Target, a helix-turn-helix transcriptional regulator from Bacillus (possibly a single domain of it): MLNIEDRYLLHMQLTKQRKMKIKEIAESVYRTPSLISRYFNGKCNVSAEVENALVNLNKDTPGI

Starting antibody Fv: VH: QVQLLESGGGLVQPGGSLRLSCAASGFTFSIFYMSWVRQAPGKGLEWVSGINSKPPDTYYADSVKGRFTISRDNSKNTLYLQMNSLRAEDTAVYYCARLGYGLDDYILLDYWGQGTLVTVSS VL: QSVLTQPPSASGTPGQRVTISCSGSSSNIGSNDVSWYQQLPGTAPKLLIYKNNNRPSGVPDRFSGSKSGTSASLAISGLQSEDEADYYCSADGSKPYSDVFGGGTKLTVL

Computed backbone of the complex, before any changes:
């Protein structure tokens, strides 16, 4: 499970660098926007599979 | 409590340089993306530059790219803006701001410093 | 030239409802949530509205926001003398991590 610092960084990269909305992020991993938002804030955990899928959303070079 | 305190502003001639500092306290500075936002006298706000923490990637508005350099020293909890080749249009109050989890787990510029005035004049 | 367009001034009398408009484009307001900041004279901006219509704790419910298409609006009901300030709209810009702002509206309470 990523620590709170790494969750913040992932959240920032997906929303501010890749311009994904929380709804789009959640849909990409088959979860609700509320769950994903709470995960990023450290208020809940997700399965290792979901966390890996979130990390993989950020795997590519940032959009140019 | 979160505090941001800018310093290093002053009067400088066109073509001159200044280095701004922002001292941060009351939070784990090394986590957060930090920004500079400026406000020309009697005008609106303009985002200038931002920096991530790891990796410390940097971002610039087109109006300052190539002239300004943002940096940070996480061991000193300090954000910097090196401003070179200053122009009259760079005259503004410069604010340091944190991109944080201010409200409802929504990420926004949640804390701002009081600003430091930079005047570029002959 | 601010990226988002606001009227330069607005006014009202105590108890009135005032609205402040903010106009942008598909690349900012059209695609992103809007925030509003209040700036009292000689102070830094303070967050007033986020996610189009949400109020932070401590902001009175007489402040409200809305968004439609590429435009946003701040409404202040029950206007009070302490509401006299500059008001700025904001949204994410098109570039990574960039923010865009309105030119500001000076609200005068008569």
């Amino acid at each position: 499970m990523l620590n709170i610092e790494d969750r913040y960084l992932l959240h920032m990269q997906l929303t501010k660098q890749r311009k994904m909305k929380i709804k789009e992020i959640a849909e990409s991993v088959y979860r609700t926007p509320s769950l994903i938002s709470r995960y990023f804030n450290g208020k809940c955990n997700v399965s290792a599979e979901v966390e890996n899928a979130l990390v993989n959303l950020n795997k590519d070079t940032p959009g140019i | 409590q979160v505090q941001l305190l800018e310093s290093g502003g002053g009067l400088v001639q066109p073509g001159g340089s200044l280095r701004l500092s922002c001292a941060a306290s009351g939070f784990t500075f090394s986590i957060f993306y930090m920004s500079w936002v400026r406000q020309a006298p009697g005008k609106g706000l303009e985002w200038v530059s931002g920096i991530n923490s790891k990796p410390p990637d940097t971002y610039y508005a087109d109006s300052v790219k190539g002239r300004f350099t943002i940096s940070r020293d996480n061991s000193k909890n300090t954000l910097y803006l090196q401003m070179n080749s200053l122009r009259a249009e760079d005259t503004a109050v410069y604010y340091c701001a944190r991109l944080g989890y201010g409200l409802d787990d929504y990420i926004l510029l949640d804390y701002w410093g009081q600003g430091t005035l930079v005047t570029v004049s002959s | 030239q601010s990226v988002l367009t606001q009227p330069p001034s607005a006014s009202g009398t105590p108890g009135q409802r005032v609205t402040i408009s903010c106009s942008g484009s598909s690349s900012n307001i059209g695609s992103n949530d809007v925030s509003w900041y209040q700036q009292l004279p000689g102070t830094a901006p303070k967050l007033l509205i986020y996610k189009n219509n949400n109020r932070p704790s401590g902001v009175p419910d007489r402040f409200s926001g809305s968004k439609s298409g590429t435009s946003a609006s701040l409404a202040i009901s029950g206007l009070q003398s302490e509401d006299e300030a500059d008001y700025y709209c904001s949204a994410d810009g098109s570039k990574p991590y960039s923010d865009v702002f309105g030119g500001g509206t000076k609200l005068t309470v008569l």

The site is mostly helical, taking in target residues from Ile4 to Gln17 and from Ser37 to Asn41, along with Lys19 and Lys21 in a loop. Antibody residues are marked HC (heavy chain) or LC (light chain) and numbered sequentially along each chain; unmarked residues belong to the target. All structures and binding changes here come from a computational model, not from measurement.

With HC F32M and LC G93S/K95R/Y97F, is the antibody predicted to become less sticky toward the target?

Result: No, about equally sticky. HC Met32 rests against Tyr8 as the phenylalanine does, and LC positions 93 and 95 keep their backbone hydrogen bonds to Lys19. LC Phe97 preserves the tyrosine's packing on Met12, Lys16 and Gln17 and its backbone bond to Lys16, suggesting that the hydroxyl is dispensable. The starting design stays in place.

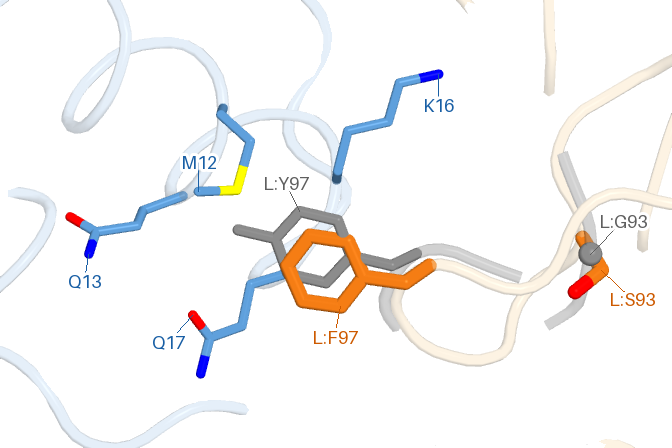
LC Y97F/G93S with target Met12, Gln13, Lys16 and Gln17; old side chains are gray, new ones orange and target residues blue. In every panel, a dashed line is a polar contact in that particular model; the discussion ignores those that don't recur across predictions.

If HC I31W/Y33Q and LC G93T/Y97H are made, is the predicted binder stronger or weaker?

Result: Weaker. Originally, HC Ile31 touches Glu5 and Tyr8, the HC Tyr33 backbone bonds to Tyr8, and LC Gly93 and LC Tyr97 hold the stretch around Lys16 and Lys19. The variant has no reliable modelled placement, so its contacts are unknown. Added bulk or a more polar ring beside Met12 might be responsible, but no mutation can be singled out. The set is dropped.

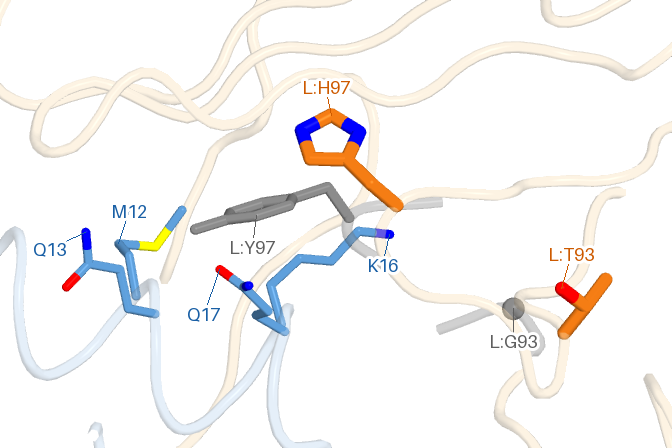
LC Y97H/G93T with target Met12, Gln13, Lys16 and Gln17.

For HC L99I, in which direction does predicted binding move?

Result: Downward. HC Leu99, in CDR-H3, lies against Met12 and Lys16 while its backbone hydrogen-bonds to Tyr8. With isoleucine, the model cannot settle on a complex. The residues are equally large and similarly hydrophobic, so shape is the likely issue: isoleucine branches right beside the backbone and may disturb the loop. Leucine stays.

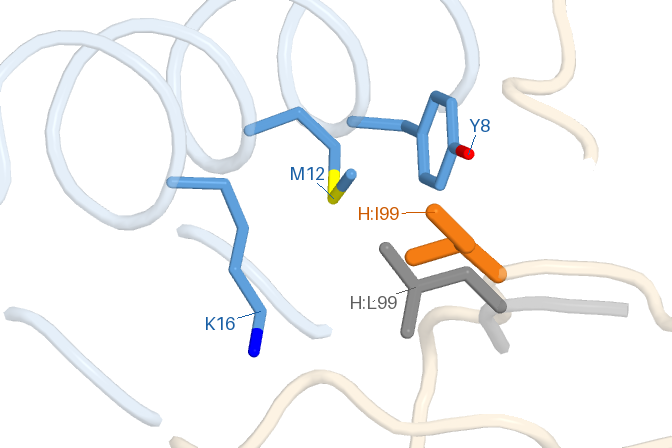
HC L99I with target Tyr8, Met12 and Lys16.

Would you expect HC F32V/Y33S with LC D92L/P96E to improve, impair or maintain binding?

Result: It likely impairs binding. The mutations remove aromatic rings near Tyr8, the charge with which LC Asp92 pairs with Lys16, and the proline that sits against Gln17. No dependable structure shows what replaces those contacts. Losing the salt bridge is one plausible cost among several, and the variant is set aside.

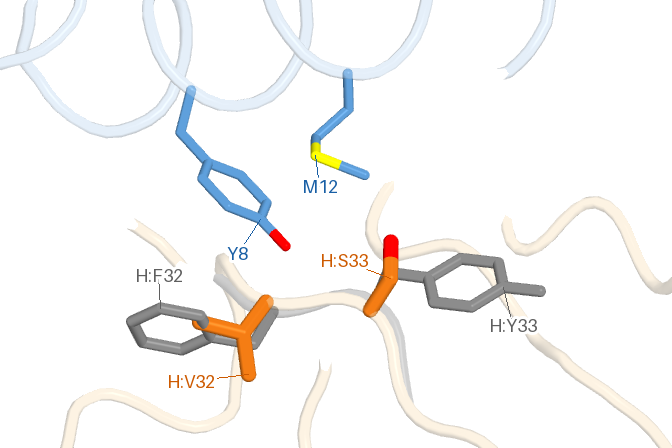
HC Y33S/F32V, overlaid on the earlier design's pose, with target Tyr8 and Met12.

Does HC D105T make the modelled antibody less sticky?

Result: No, it is about as sticky as before. HC Asp105 leans on Asn41; threonine keeps that contact and adds a hydrogen bond to Ser37. The negative charge appears unnecessary, yet the extra bond brings no clear gain, perhaps because water competes for such polar groups. The mutation is not adopted.

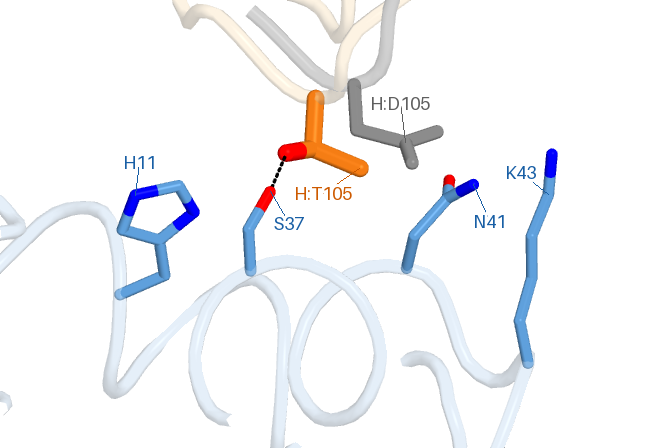
HC D105T with target His11, Ser37, Asn41 and Lys43.

Would you call HC F32K/D105G with LC Y97F a stronger or weaker predicted binder?

Result: Neither; it is comparable to before. HC Lys32 still lies against Tyr8, presumably through its hydrocarbon stem, and LC Phe97 again reproduces the tyrosine's contacts. HC Gly105 only grazes His11, Ser37 and Asn41, another hint that the aspartate contributes little. The starting design remains the best so far.

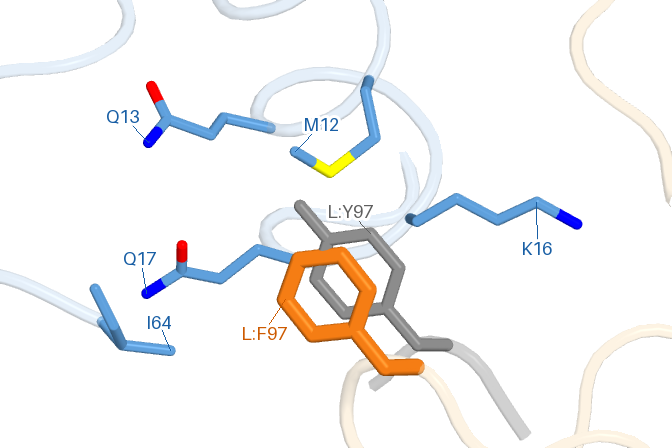
LC Y97F with target Met12, Gln13, Lys16, Gln17 and Ile64.

Which way does computed binding shift with HC I31V/F32L/N52E/D105S?

Result: Upward. HC Val31 and HC Leu32 retain their predecessors' contacts around Tyr8. Where HC Asn52 only brushes Leu9, the longer glutamate reaches Met12 and hydrogen-bonds to Gln13. HC Ser105 stays against Asn41 and adds hydrogen bonds to it and to the Ser37 backbone. These polar contacts may explain the gain, though the mutations are not tested separately. All four are carried forward in the new best design so far.

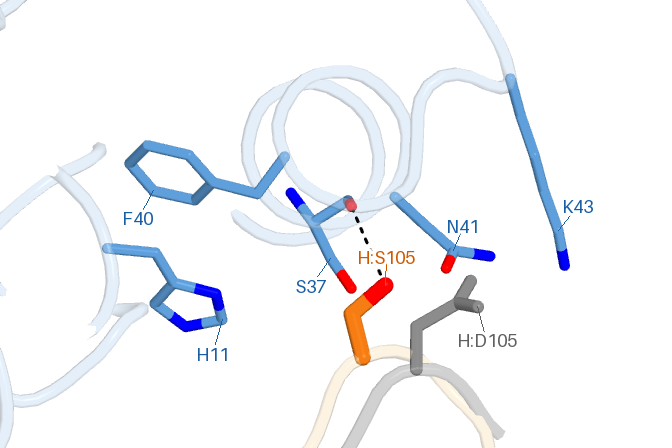
HC D105S with target His11, Ser37, Phe40, Asn41 and Lys43.

Is LC Y97E expected to improve, impair or maintain binding?

Result: It likely impairs binding, by a wide margin. LC Tyr97 spreads over Met12, Lys16 and Gln17, whereas the glutamate variant yields no trustworthy complex. An acid near a lysine may look attractive, but since phenylalanine is tolerated here, the position probably needs a broad, largely nonpolar ring. Tyrosine is retained.

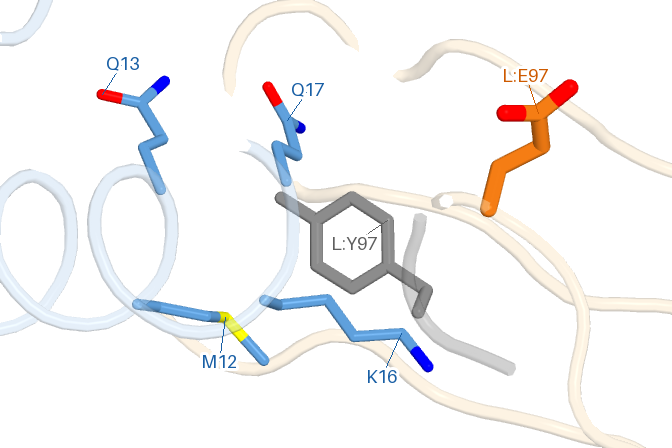
LC Y97E with target Met12, Gln13, Lys16 and Gln17.

With HC V31F/Y33V/I107P, does the antibody become less sticky in the model?

Result: No, it becomes much stickier. HC Phe31 presents a larger surface to Glu5 and Tyr8. HC Val33 keeps the backbone bond to Tyr8 and the contact with Met12, and now also packs against Tyr8. HC Pro107 stays on His11, Met12 and Lys16, giving up the isoleucine's Tyr8 contact and backbone bond to Lys16. Elsewhere, HC Tyr101 gains Met12 and HC Lys54 slips off Leu9.

Snugger packing and a CDR-H3 stiffened by proline could account for so large a gain, but the contacts alone do not, and the credit belongs to the set. This variant becomes the best design so far.

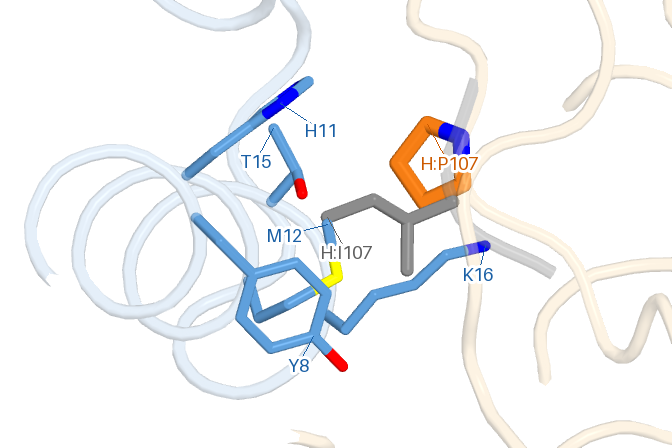
HC I107P with target Tyr8, His11, Met12, Thr15 and Lys16.

If HC Y59L/S105G and LC G93A/S94R are made, is the predicted binder stronger or weaker?

Result: Much weaker. The variant gives up the HC Tyr59 ring on Gln17 and the HC Ser105 hydroxyl that bonds to Asn41. It also enlarges LC Gly93, whose backbone holds Lys19, and puts a positive charge at LC position 94, close to that lysine. Any of these could matter, and the modelled placement is too uncertain to say which. None is kept.

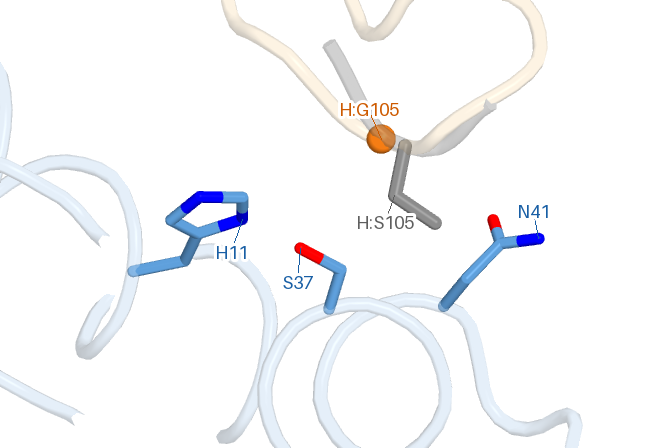
HC S105G, overlaid on the earlier design's pose, with target His11, Ser37 and Asn41.

For HC K54R with LC P96F/Y97V, what is the direction of any predicted change?

Result: Sharply downward. HC Lys54 only skims Leu9 at this stage, while LC Pro96 and LC Tyr97 both press on Gln17, the tyrosine also covering Met12 and Lys16. No credible complex emerges. Losing the proline's rigidity and the tyrosine's ring seems the likelier cause, though the arginine cannot be cleared. The variant is discarded.

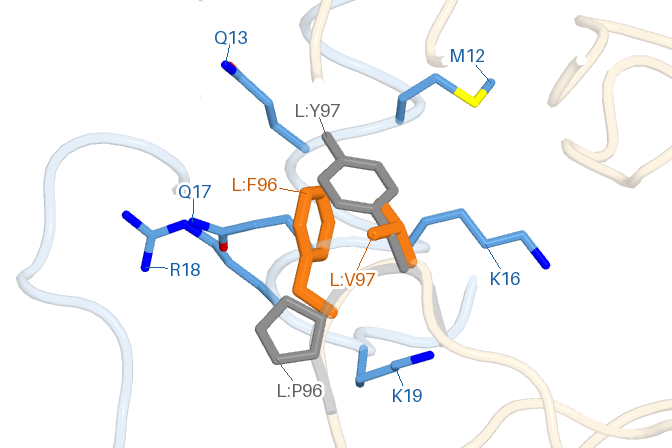
LC P96F/Y97V, overlaid on the earlier design's pose, with target Met12, Gln13, Lys16, Gln17, Arg18 and Lys19.

Do you estimate that HC Y59K improves, impairs or maintains binding?

Result: It likely impairs binding severely. HC Tyr59, in CDR-H2, rests on Gln17, but the lysine finds no lasting partner on the target. Lys19 also loses its salt bridge with LC Asp92 and its hydrogen bond from the LC Ser98 backbone. This single mutation suggests that the ring helps brace the neighboring LC contacts, so tyrosine stays.

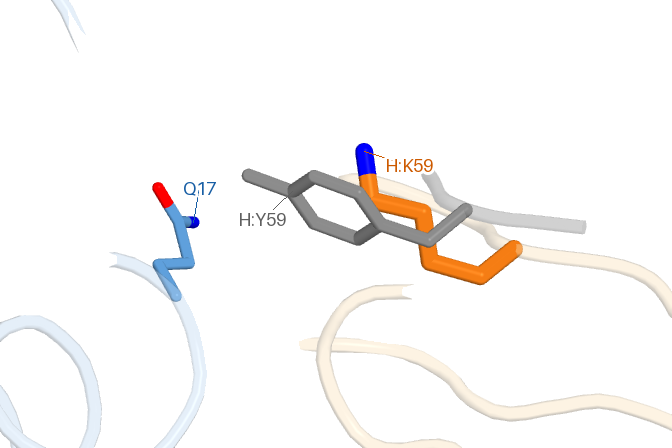
HC Y59K with target Gln17.

Is the variant with HC Y59S and LC S31R/D92W predicted to be less sticky?

Result: Yes, far less sticky. HC Ser59 lets go of Gln17, and LC Trp92 trades the salt bridges with Lys16 and Lys19 for packing on Thr15 and Lys16. LC Arg31 exchanges a backbone bond to Lys21 for a bond to the Lys19 backbone and a salt bridge with Glu24.

Other contacts rearrange too. LC Asp33 pairs with Lys21, LC Asp99 pairs with Lys16, and the HC Ser105 backbone bonds to His11. Meanwhile, HC Val33 loses its packing on Tyr8, HC Tyr101 its bond to His11, and LC Ser98 its bond to Lys19. The new contacts apparently cannot make up for the old, and the set is rejected.

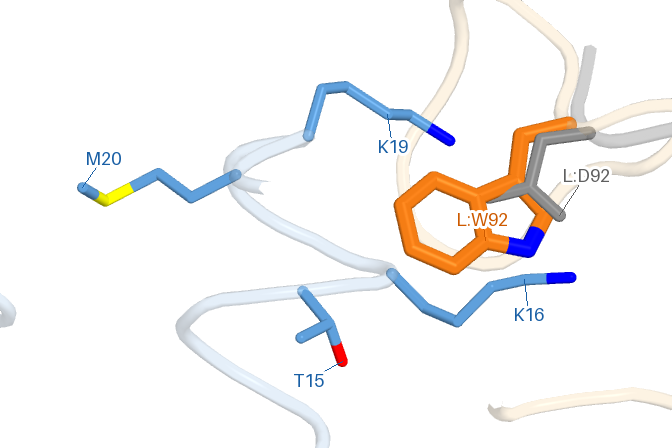
LC D92W with target Thr15, Lys16, Lys19 and Met20.

Would HC P107V with LC Y97S/S98F give a stronger or weaker binder in the model?

Result: Considerably weaker. Before mutation, HC Pro107 and LC Tyr97 both lie against Met12 and Lys16, and the LC Ser98 backbone bonds to Lys19. Afterward, the model cannot place the antibody with any certainty. The outcome fits a need for the ring at LC position 97, although the other mutations may contribute. The best design so far is unchanged.

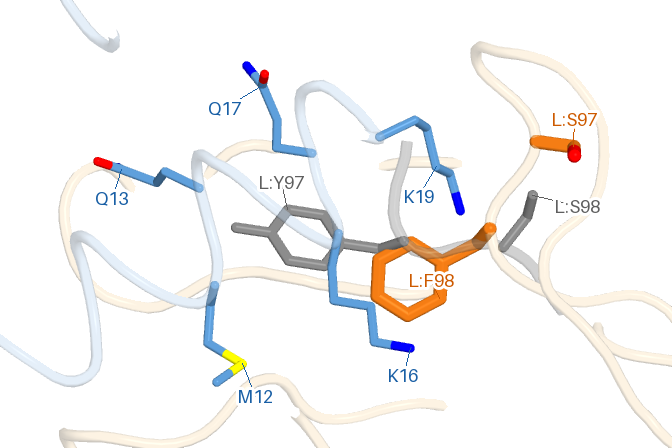
LC Y97S/S98F, overlaid on the earlier design's pose, with target Met12, Gln13, Lys16, Gln17 and Lys19.

For HC L32F, which way does predicted binding go?

Result: Upward. The mutation restores the starting residue, and both leucine and phenylalanine sit against Tyr8, so the contacts do not explain the gain. A flat ring may fit Tyr8 better in the present surroundings, although methionine and lysine are tolerated in earlier combinations. Leucine's presence in an improved variant evidently does not make it the best choice. Phenylalanine is kept.

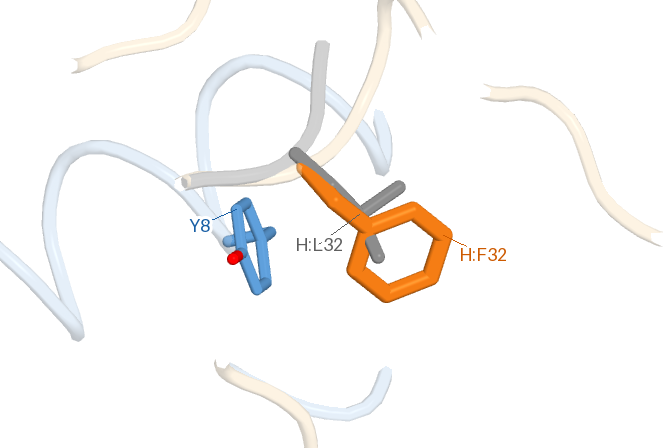
HC L32F with target Tyr8.

The best design overall carries HC I31F/Y33V/N52E/D105S/I107P and an unchanged LC. Its modelled interface is well defined, and it is predicted to bind far better than the start.

Final sequence: VH: QVQLLESGGGLVQPGGSLRLSCAASGFTFSFFVMSWVRQAPGKGLEWVSGIESKPPDTYYADSVKGRFTISRDNSKNTLYLQMNSLRAEDTAVYYCARLGYGLDSYPLLDYWGQGTLVTVSS VL: QSVLTQPPSASGTPGQRVTISCSGSSSNIGSNDVSWYQQLPGTAPKLLIYKNNNRPSGVPDRFSGSKSGTSASLAISGLQSEDEADYYCSADGSKPYSDVFGGGTKLTVL

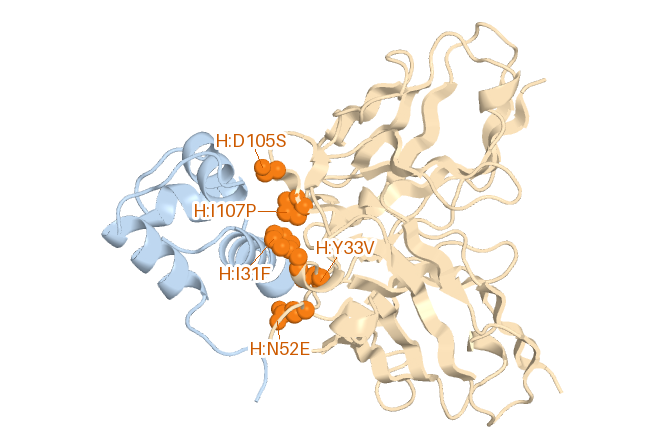
The whole final complex, with the target pale blue, the antibody pale orange and side chains that differ from the start as orange spheres.

The predictions favor close, largely hydrophobic cover for Tyr8, His11, Met12 and the stem of Lys16. That means phenylalanines at HC positions 31 and 32, HC Leu99, HC Tyr101, and tyrosine or phenylalanine at LC position 97. Compact HC Val33 and HC Pro107 are supported as part of a set with HC Phe31.

Around that core, the predictions favor matched polar partners. In the final model, HC Tyr59 and HC Glu52 hydrogen-bond to Gln17, HC Ser105 bonds to Asn41, HC Lys54 pairs with Asp6, and LC Asp92 pairs with Lys16 and Lys19. The LC backbone holds Lys19 and Lys21.

The clearest changes to avoid, each predicted to weaken binding by itself, are isoleucine at HC position 99, lysine at HC position 59 and glutamate at LC position 97. Other replacements of HC Tyr59, smaller residues at LC position 97, and loss of LC Asp92 or LC Pro96 also look unfavorable, though that evidence comes only from combined mutations.